Biochemist: The target is a GGDEF domain-containing protein from Nostoc.

Target sequence: MRDYDRVALIIMDIDYFKNINDTFGHQAGDRVIQTFADLLRNYSNSQNIVCRYGGEEFVLALPGLTQEKAFQHAEQIRLSFQAAQLESGGKQIHTTVSGGVAMFPDHGKTTDELLQVVERYMLLSYMDAITSSVCNLIDEM

Starting minibinder: SRRRLEIVLRVILEILRLYLSGVSLEEFDRRAEAIVEEAREELEEDEKITFYIPIPREDGGEAEVREVIIRKR

In silico complex, binder last:
């Protein structure tokens, strides 16, 4: 397998998005989405594909990256979003993003094989993030 | 959902294969449009998928990112 035939897939879901809309209104949710999309814009370049496939669901495809580099990028995105200063209507909003990395073709050559890896990581990360962020939101309220 | 993610991953991999194939920009556009249209047929009425796809330039310069929105009509 040649290195430039590899594609790193980073699948991401913004944590607590429904709760943000319910608590702070839809304008706040839109600001959260815009902030995250702006972070991902740094990865829109000559070969990378960015996709929003749901209200708070995103995919980043990075051809030619190693698995290690893909994890570094995913972690950098997560930390940058966690540190982002989010404000709407004069109120501070804090949230996080959860995600998983799958490597084509290392983790599989079919969509189904890749989805199993990605969904397992996203499910586990989402549950962990919900527990942590719910506690933070309760403290601030 | 899993269904939309499956559609997205298939589109992504097919588009990336087009990049590697080295086809002309005209042929790239035709084949990419066919990939997008097939995905549109698989969507539900209220689903929307947005891609930001870099389009190669003939002079080899910085690719232009094209916003491609897919929704059922």

Structural biologist: Every structure and binding effect we discuss is predicted by computation, not measured in a laboratory.

Biochemist: The first trial swaps the binder's R10→D in helix 1, where the arginine has no steady target contact. Say I expect that to impair recognition. True?

Structural biologist: Not true; predicted recognition stays steady. D10 only grazes the target's T111, which may be why reversing the charge matters so little. The starting sequence remains the working design.

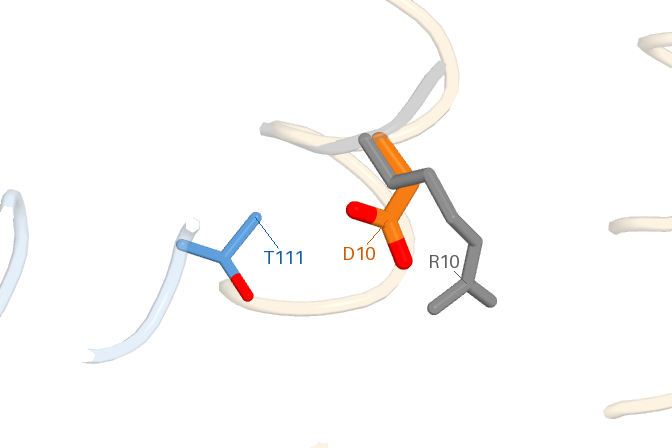
R10→D near the target's T111, with the old side chain gray, the new one orange and target residues blue. Dashes in these pictures mark polar contacts in a single prediction; the text goes by what most predictions agree on, which may be fewer bonds.

Biochemist: The binder's V65, in strand 2, rests against the target's S44. How does V65→I change predicted affinity?

Structural biologist: It probably leaves it unchanged. I65 leans on the target's N45 instead, while the binder's P54 loses that contact, so the extra carbon seems merely to rearrange the packing. Valine stays.

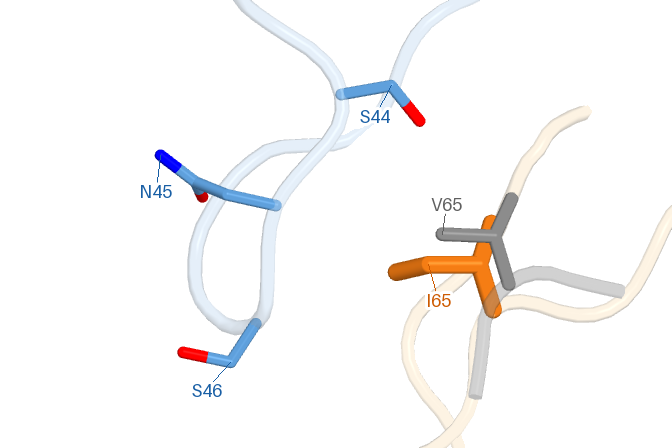
V65→I with the target's S44, N45 and S46.

Biochemist: F51, in the binder's strand 1, packs against the target's C51. My colleague thinks F51→H would bind more poorly than the working design. Your opinion?

Structural biologist: The prediction sides with your colleague, by a wide margin, and F51 stays. The variant has no reliable docked arrangement, so I cannot describe new contacts. Histidine is smaller and more polar, and I infer that this spot needs a hydrophobic side chain.

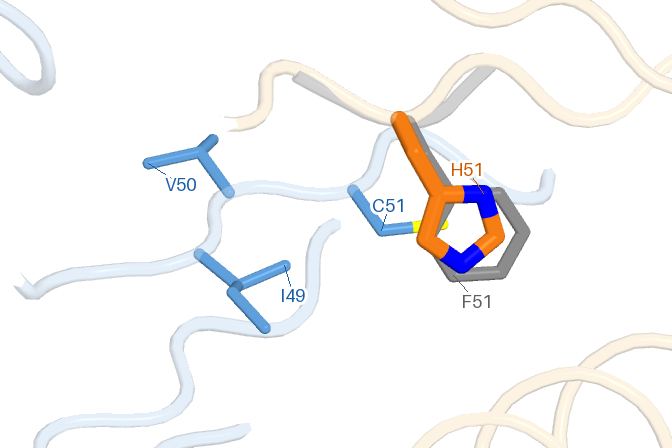
F51→H with the target's I49, V50 and C51.

Biochemist: Take R2→H with V8→L, both in helix 1. The binder's R2 forms a salt bridge with the target's D112 and touches L115, while V8 sits against the target's C51, Y53 and V59. Is this predicted to be the better binder?

Structural biologist: No, it is predicted to be far worse, and neither swap is kept. H2 gives up both partners to touch and hydrogen-bond with the target's E119. L8 has the same neighbors as valine and may crowd them, but this trial cannot separate the two effects.

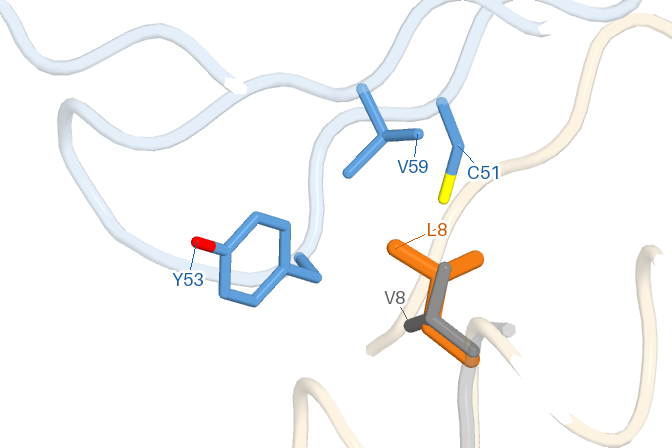
V8→L with the target's C51, Y53 and V59.

Biochemist: The binder's Y52, in strand 1, lies against the target's V50 and pairs with it through a backbone hydrogen bond. Would Y52→W be expected to bind weaker or stronger?

Structural biologist: Stronger, most likely. W52 preserves the backbone bond and the V50 contact while also reaching the target's R41 and R52. The broader indole ring probably covers more surface beside the paired strands. Y52→W enters the working design.

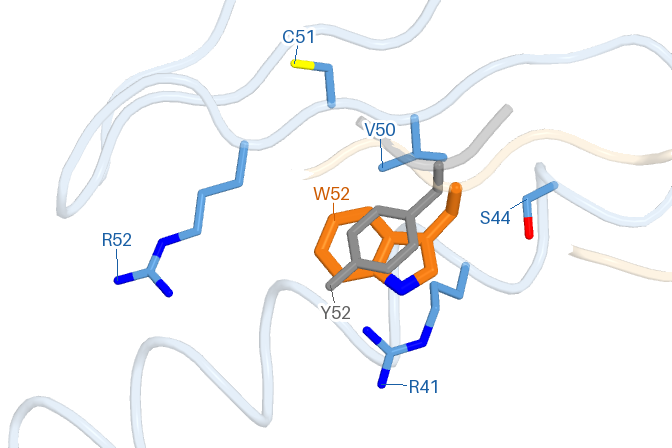
Y52→W with the target's R41, S44, V50, C51 and R52.

Biochemist: In the same strand, the binder's T50 makes a backbone hydrogen bond with the target's R52. Suppose I expect T50→I to impair recognition. True?

Structural biologist: Not true; modelled recognition holds level. I50 keeps the bond and adds side-chain contact with R52, to no evident benefit. Both residues are beta-branched and suit a strand, so the backbone is probably what counts. Threonine stays.

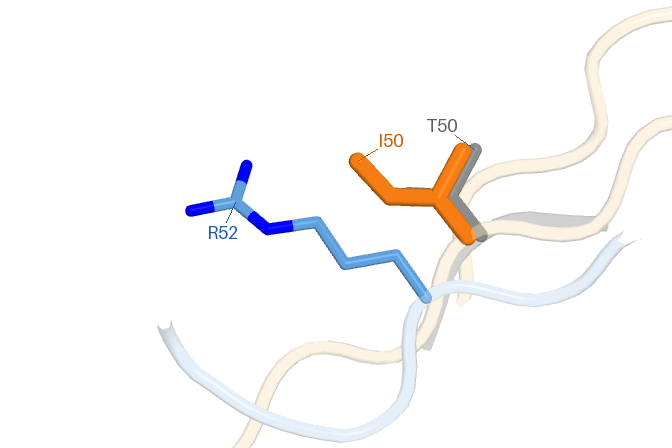
T50→I with the target's R52.

Biochemist: The binder's L20, in helix 1, touches the target's Y4, and V65 touches the target's S44. How do L20→D and V65→S together change predicted affinity?

Structural biologist: They probably leave it where it is. D20 still meets Y4 and gains packing and a salt bridge with the target's R2, while S65 just brushes the target's R41. Gains and losses may cancel, or both sites may matter little. Neither swap is carried forward.

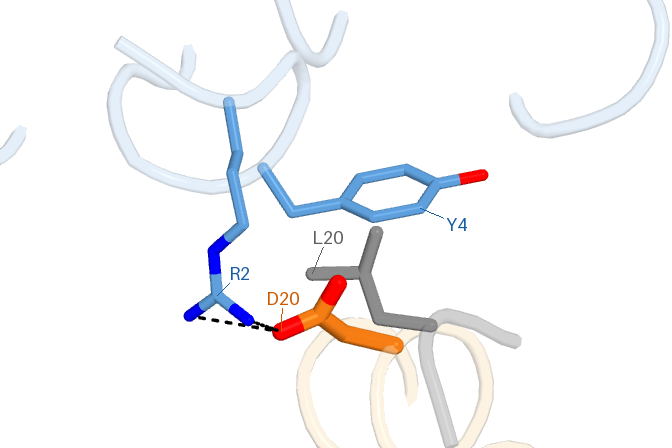
L20→D with the target's R2 and Y4.

Biochemist: R2→I changes the binder arginine that pairs with the target's D112 and lies on L115. My colleague expects poorer binding. Do you agree?

Structural biologist: No, predicted binding is comparable, and R2 stays. I2 keeps the L115 contact without the salt bridge, so that charge pair looks dispensable. This casts suspicion on V8→L in the earlier double swap, although H2, which lost L115, could have done its own harm.

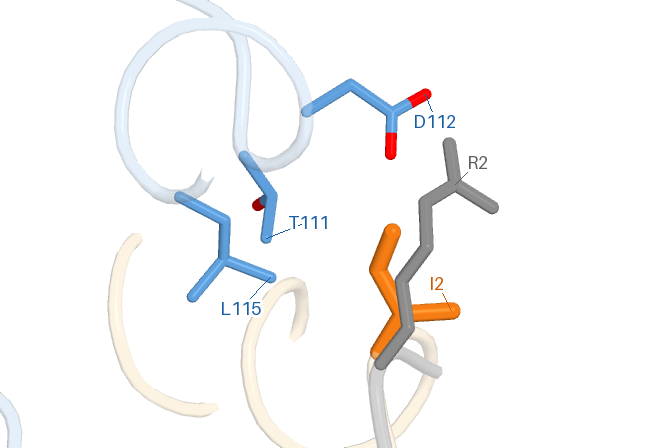
R2→I with the target's T111, D112 and L115.

Biochemist: In helix 1, the binder's L9 contacts the target's L9 and T111, and the binder's L20 contacts the target's Y4. Is L9→V with L20→E predicted to be the better binder?

Structural biologist: No, it is predicted to be comparable. The shorter V9 holds the target's L9 but lets go of T111. E20 stays on Y4, close to the like charge of the target's D5. Neither apparent drawback shows in the outcome, so the contacts explain little. The working design is unchanged.

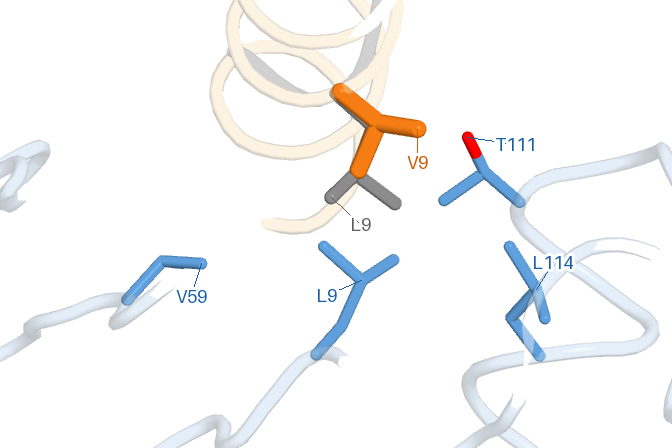
The binder's L9→V with the target's L9, V59, T111 and L114.

Biochemist: Now E6→K with L20→V, both in helix 1. In the working design, E6 only skims the target's T111, and L20 rests on the target's Y4. Is binding expected to be weaker or stronger?

Structural biologist: Stronger, most likely, and both swaps join the working design. K6 forms a salt bridge with the target's D112 and lies along L115, while V20 retains Y4. The binder's R2 shifts from the target's D112 to E119, and its Y19 gains Y4, though its L16 loses the target's P63 and its W52 loses R41. Replacing an acid with a base near D112 is a plausible cause, but neither swap is tested alone.

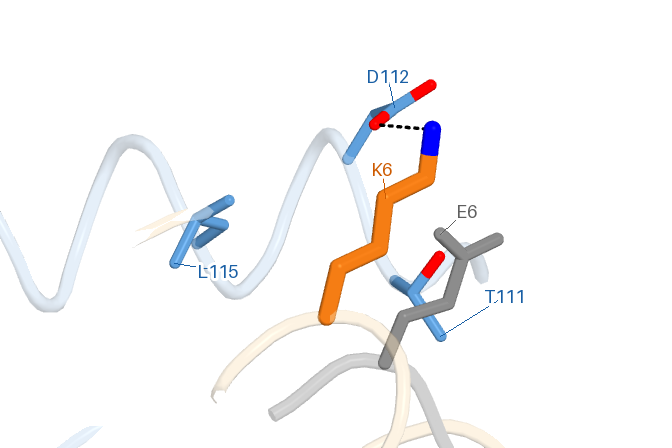
E6→K with the target's T111, D112 and L115.

Biochemist: R10→D and T50→I now come together. The binder's R10 hardly reaches the target's T111, and T50 shares a backbone bond with the target's R52. My guess is that recognition would be impaired. True?

Structural biologist: Not true; computed recognition stays steady, as it does with each swap separately. D10 now touches and hydrogen-bonds with T111, and I50 preserves the backbone bond. A surface hydrogen bond may gain little over one to water. Neither swap is adopted.

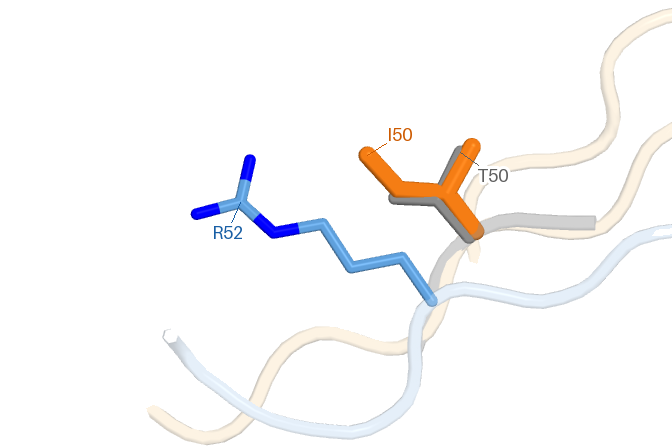
T50→I with the target's R52.

Biochemist: The binder's Y19, in helix 1, sits against the target's Y4, while its loop residue E44 has no lasting target contact. How do Y19→F and E44→K change predicted affinity?

Structural biologist: Probably not at all. F19 meets the target's M1 instead, and K44 also makes no steady contact. The tyrosine hydroxyl and that loop charge both appear unimportant. The working design stands.

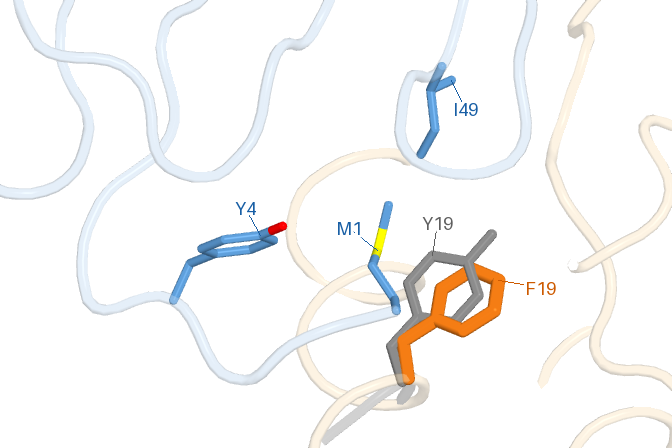
Y19→F with the target's M1, Y4 and I49.

Biochemist: Consider L9→I with I49→W. The binder's L9 now touches the target's T111 and L115, and its I49, in strand 1, touches the target's Y53. My colleague predicts poorer binding. What is your view?

Structural biologist: Your colleague matches the prediction, and both swaps are dropped. I9 contacts the target's L9 and T111 but not L115. W49 stays on Y53 and adds a hydrogen bond to its backbone. Elsewhere, the binder's R2, W52 and E62 lose the target's E119, C51 and S46, respectively. Since beta-branched valine is tolerated at position 9 in an earlier pair, I suspect tryptophan's bulk, but cannot isolate it.

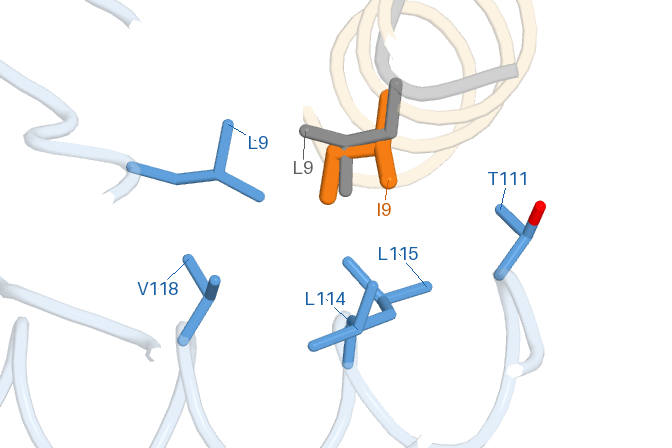
The binder's L9→I with the target's L9, T111, L114, L115 and V118.

Biochemist: In strand 1, the binder's T50 pairs with the backbone of the target's R52, and F51 covers the target's C51. Is T50→V with F51→K predicted to be the better binder?

Structural biologist: No, it is predicted to be much worse, with no trustworthy placement on the target. Position 50 accepts isoleucine, while histidine alone at 51 is very damaging, so lysine is the likelier cause. Burying its charge would be costly. T50 and F51 stay.

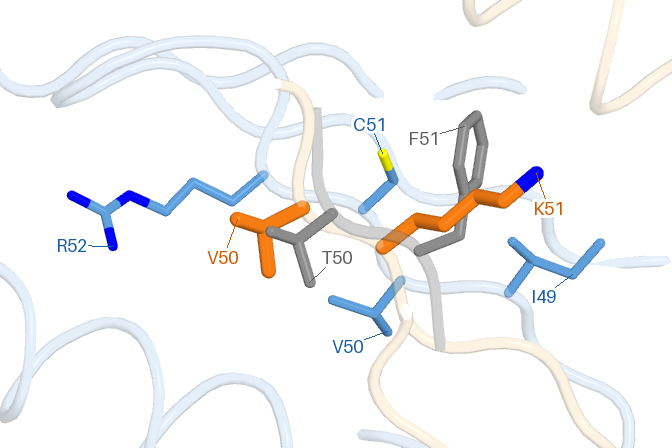
F51→K and T50→V with the target's I49, V50, C51 and R52.

Biochemist: E26, in the binder's helix 2, makes no consistent contact with the target. Would E26→A be expected to bind weaker or stronger?

Structural biologist: Probably neither; roughly equal. A26 makes no steady contact either, so the position seems to lie outside the interface. The binder's R4 stops packing against the target's Y53, at no apparent cost. Glutamate stays.

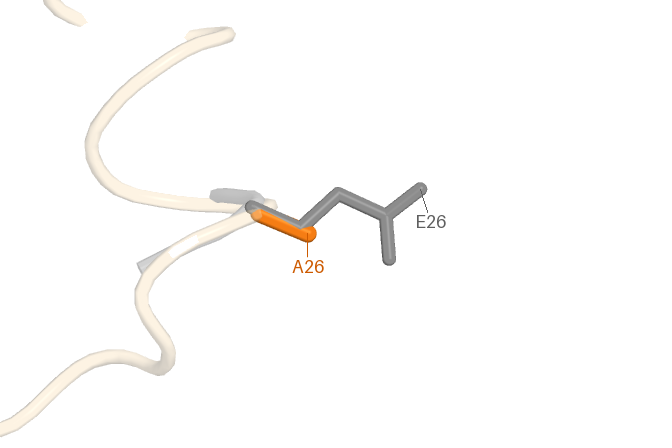
E26→A, with no target residue close enough to be drawn.

Biochemist: Take K6→A with W52→Y. The binder's K6 pairs with the target's D112 and touches L115. W52 bonds to the backbone of the target's V50 and covers V50, C51 and R52. I expect impaired recognition. True?

Structural biologist: True, predicted recognition is impaired, so K6 and W52 remain. A6 has no salt bridge and scarcely reaches the target's T111 and L115, while Y52 retains only its bond and packing with V50. Tryptophan's advantage is already seen in isolation, so the loss need not prove that lysine matters.

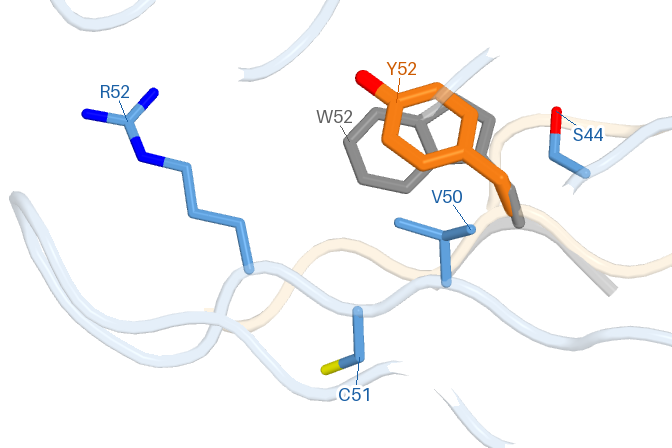
W52→Y with the target's S44, V50, C51 and R52.

Biochemist: The binder's P54, in strand 1, nestles against the target's S46, Q47, N48 and I49, and its loop residue A63 touches the target's S46. How do P54→Y and A63→N change predicted affinity?

Structural biologist: They probably lower it sharply, and neither is kept. Y54 moves to the target's R41, S44 and V50 and makes a backbone hydrogen bond with N48, while N63 bonds to the backbone of S46. The binder's I53 and P56 gain contacts, but W52, E62 and V65 each lose one. Compact proline may fit this target loop better, though either swap could be responsible.

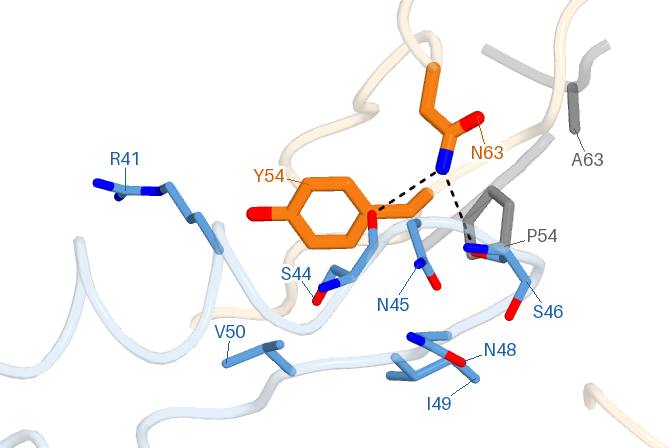
P54→Y and A63→N with the target's R41, S44, N45, S46, N48, I49 and V50.

Biochemist: Which design comes out best overall?

Structural biologist: The one carrying E6→K, L20→V and Y52→W. It is predicted to bind better than the start, with a confidently modelled interface.

Final sequence: SRRRLKIVLRVILEILRLYVSGVSLEEFDRRAEAIVEEAREELEEDEKITFWIPIPREDGGEAEVREVIIRKR

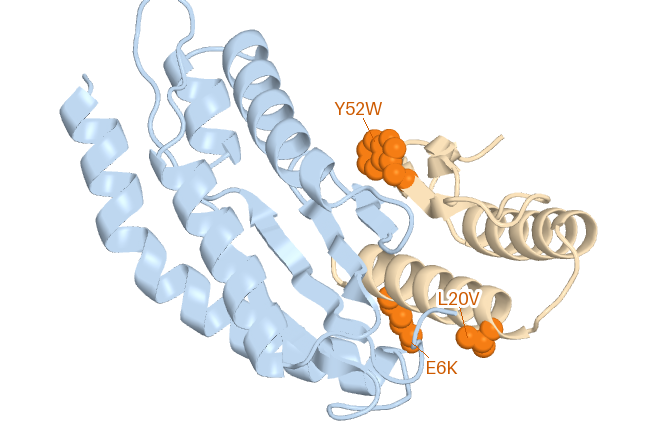
The final complex, with the target pale blue, the binder pale orange and side chains that differ from the start as orange spheres.

Biochemist: So what does this target want from a binder?

Structural biologist: The predictions favor a hydrophobic helix face beside a paired strand. On the helix, the binder's L5, V8, L9, I12, L13, I15 and L16 cover a largely nonpolar target surface that includes L9, I11, I49, Y53, V59, F104 and L115, though most of those binder positions are untested. Basic residues border it: the binder's R2, R4 and K6 pair with the target's E119, E57 and D112. Lysine at 6 is favored together with valine at 20, while the charge at 2 looks optional.

On the strand, the predictions favor backbone bonds from binder positions 50 and 52 to the target's R52 and V50, a hydrophobic ring at 51 against the target's C51, and tryptophan over tyrosine at 52. Binder positions 10, 19, 20, 26, 44 and 65, and the side chain at 50, appear more forgiving.

Above all, the predictions argue against polar or charged residues at binder position 51. Less certainly, since those swaps come in pairs, they argue against larger side chains in place of the binder's V8, I49 and P54.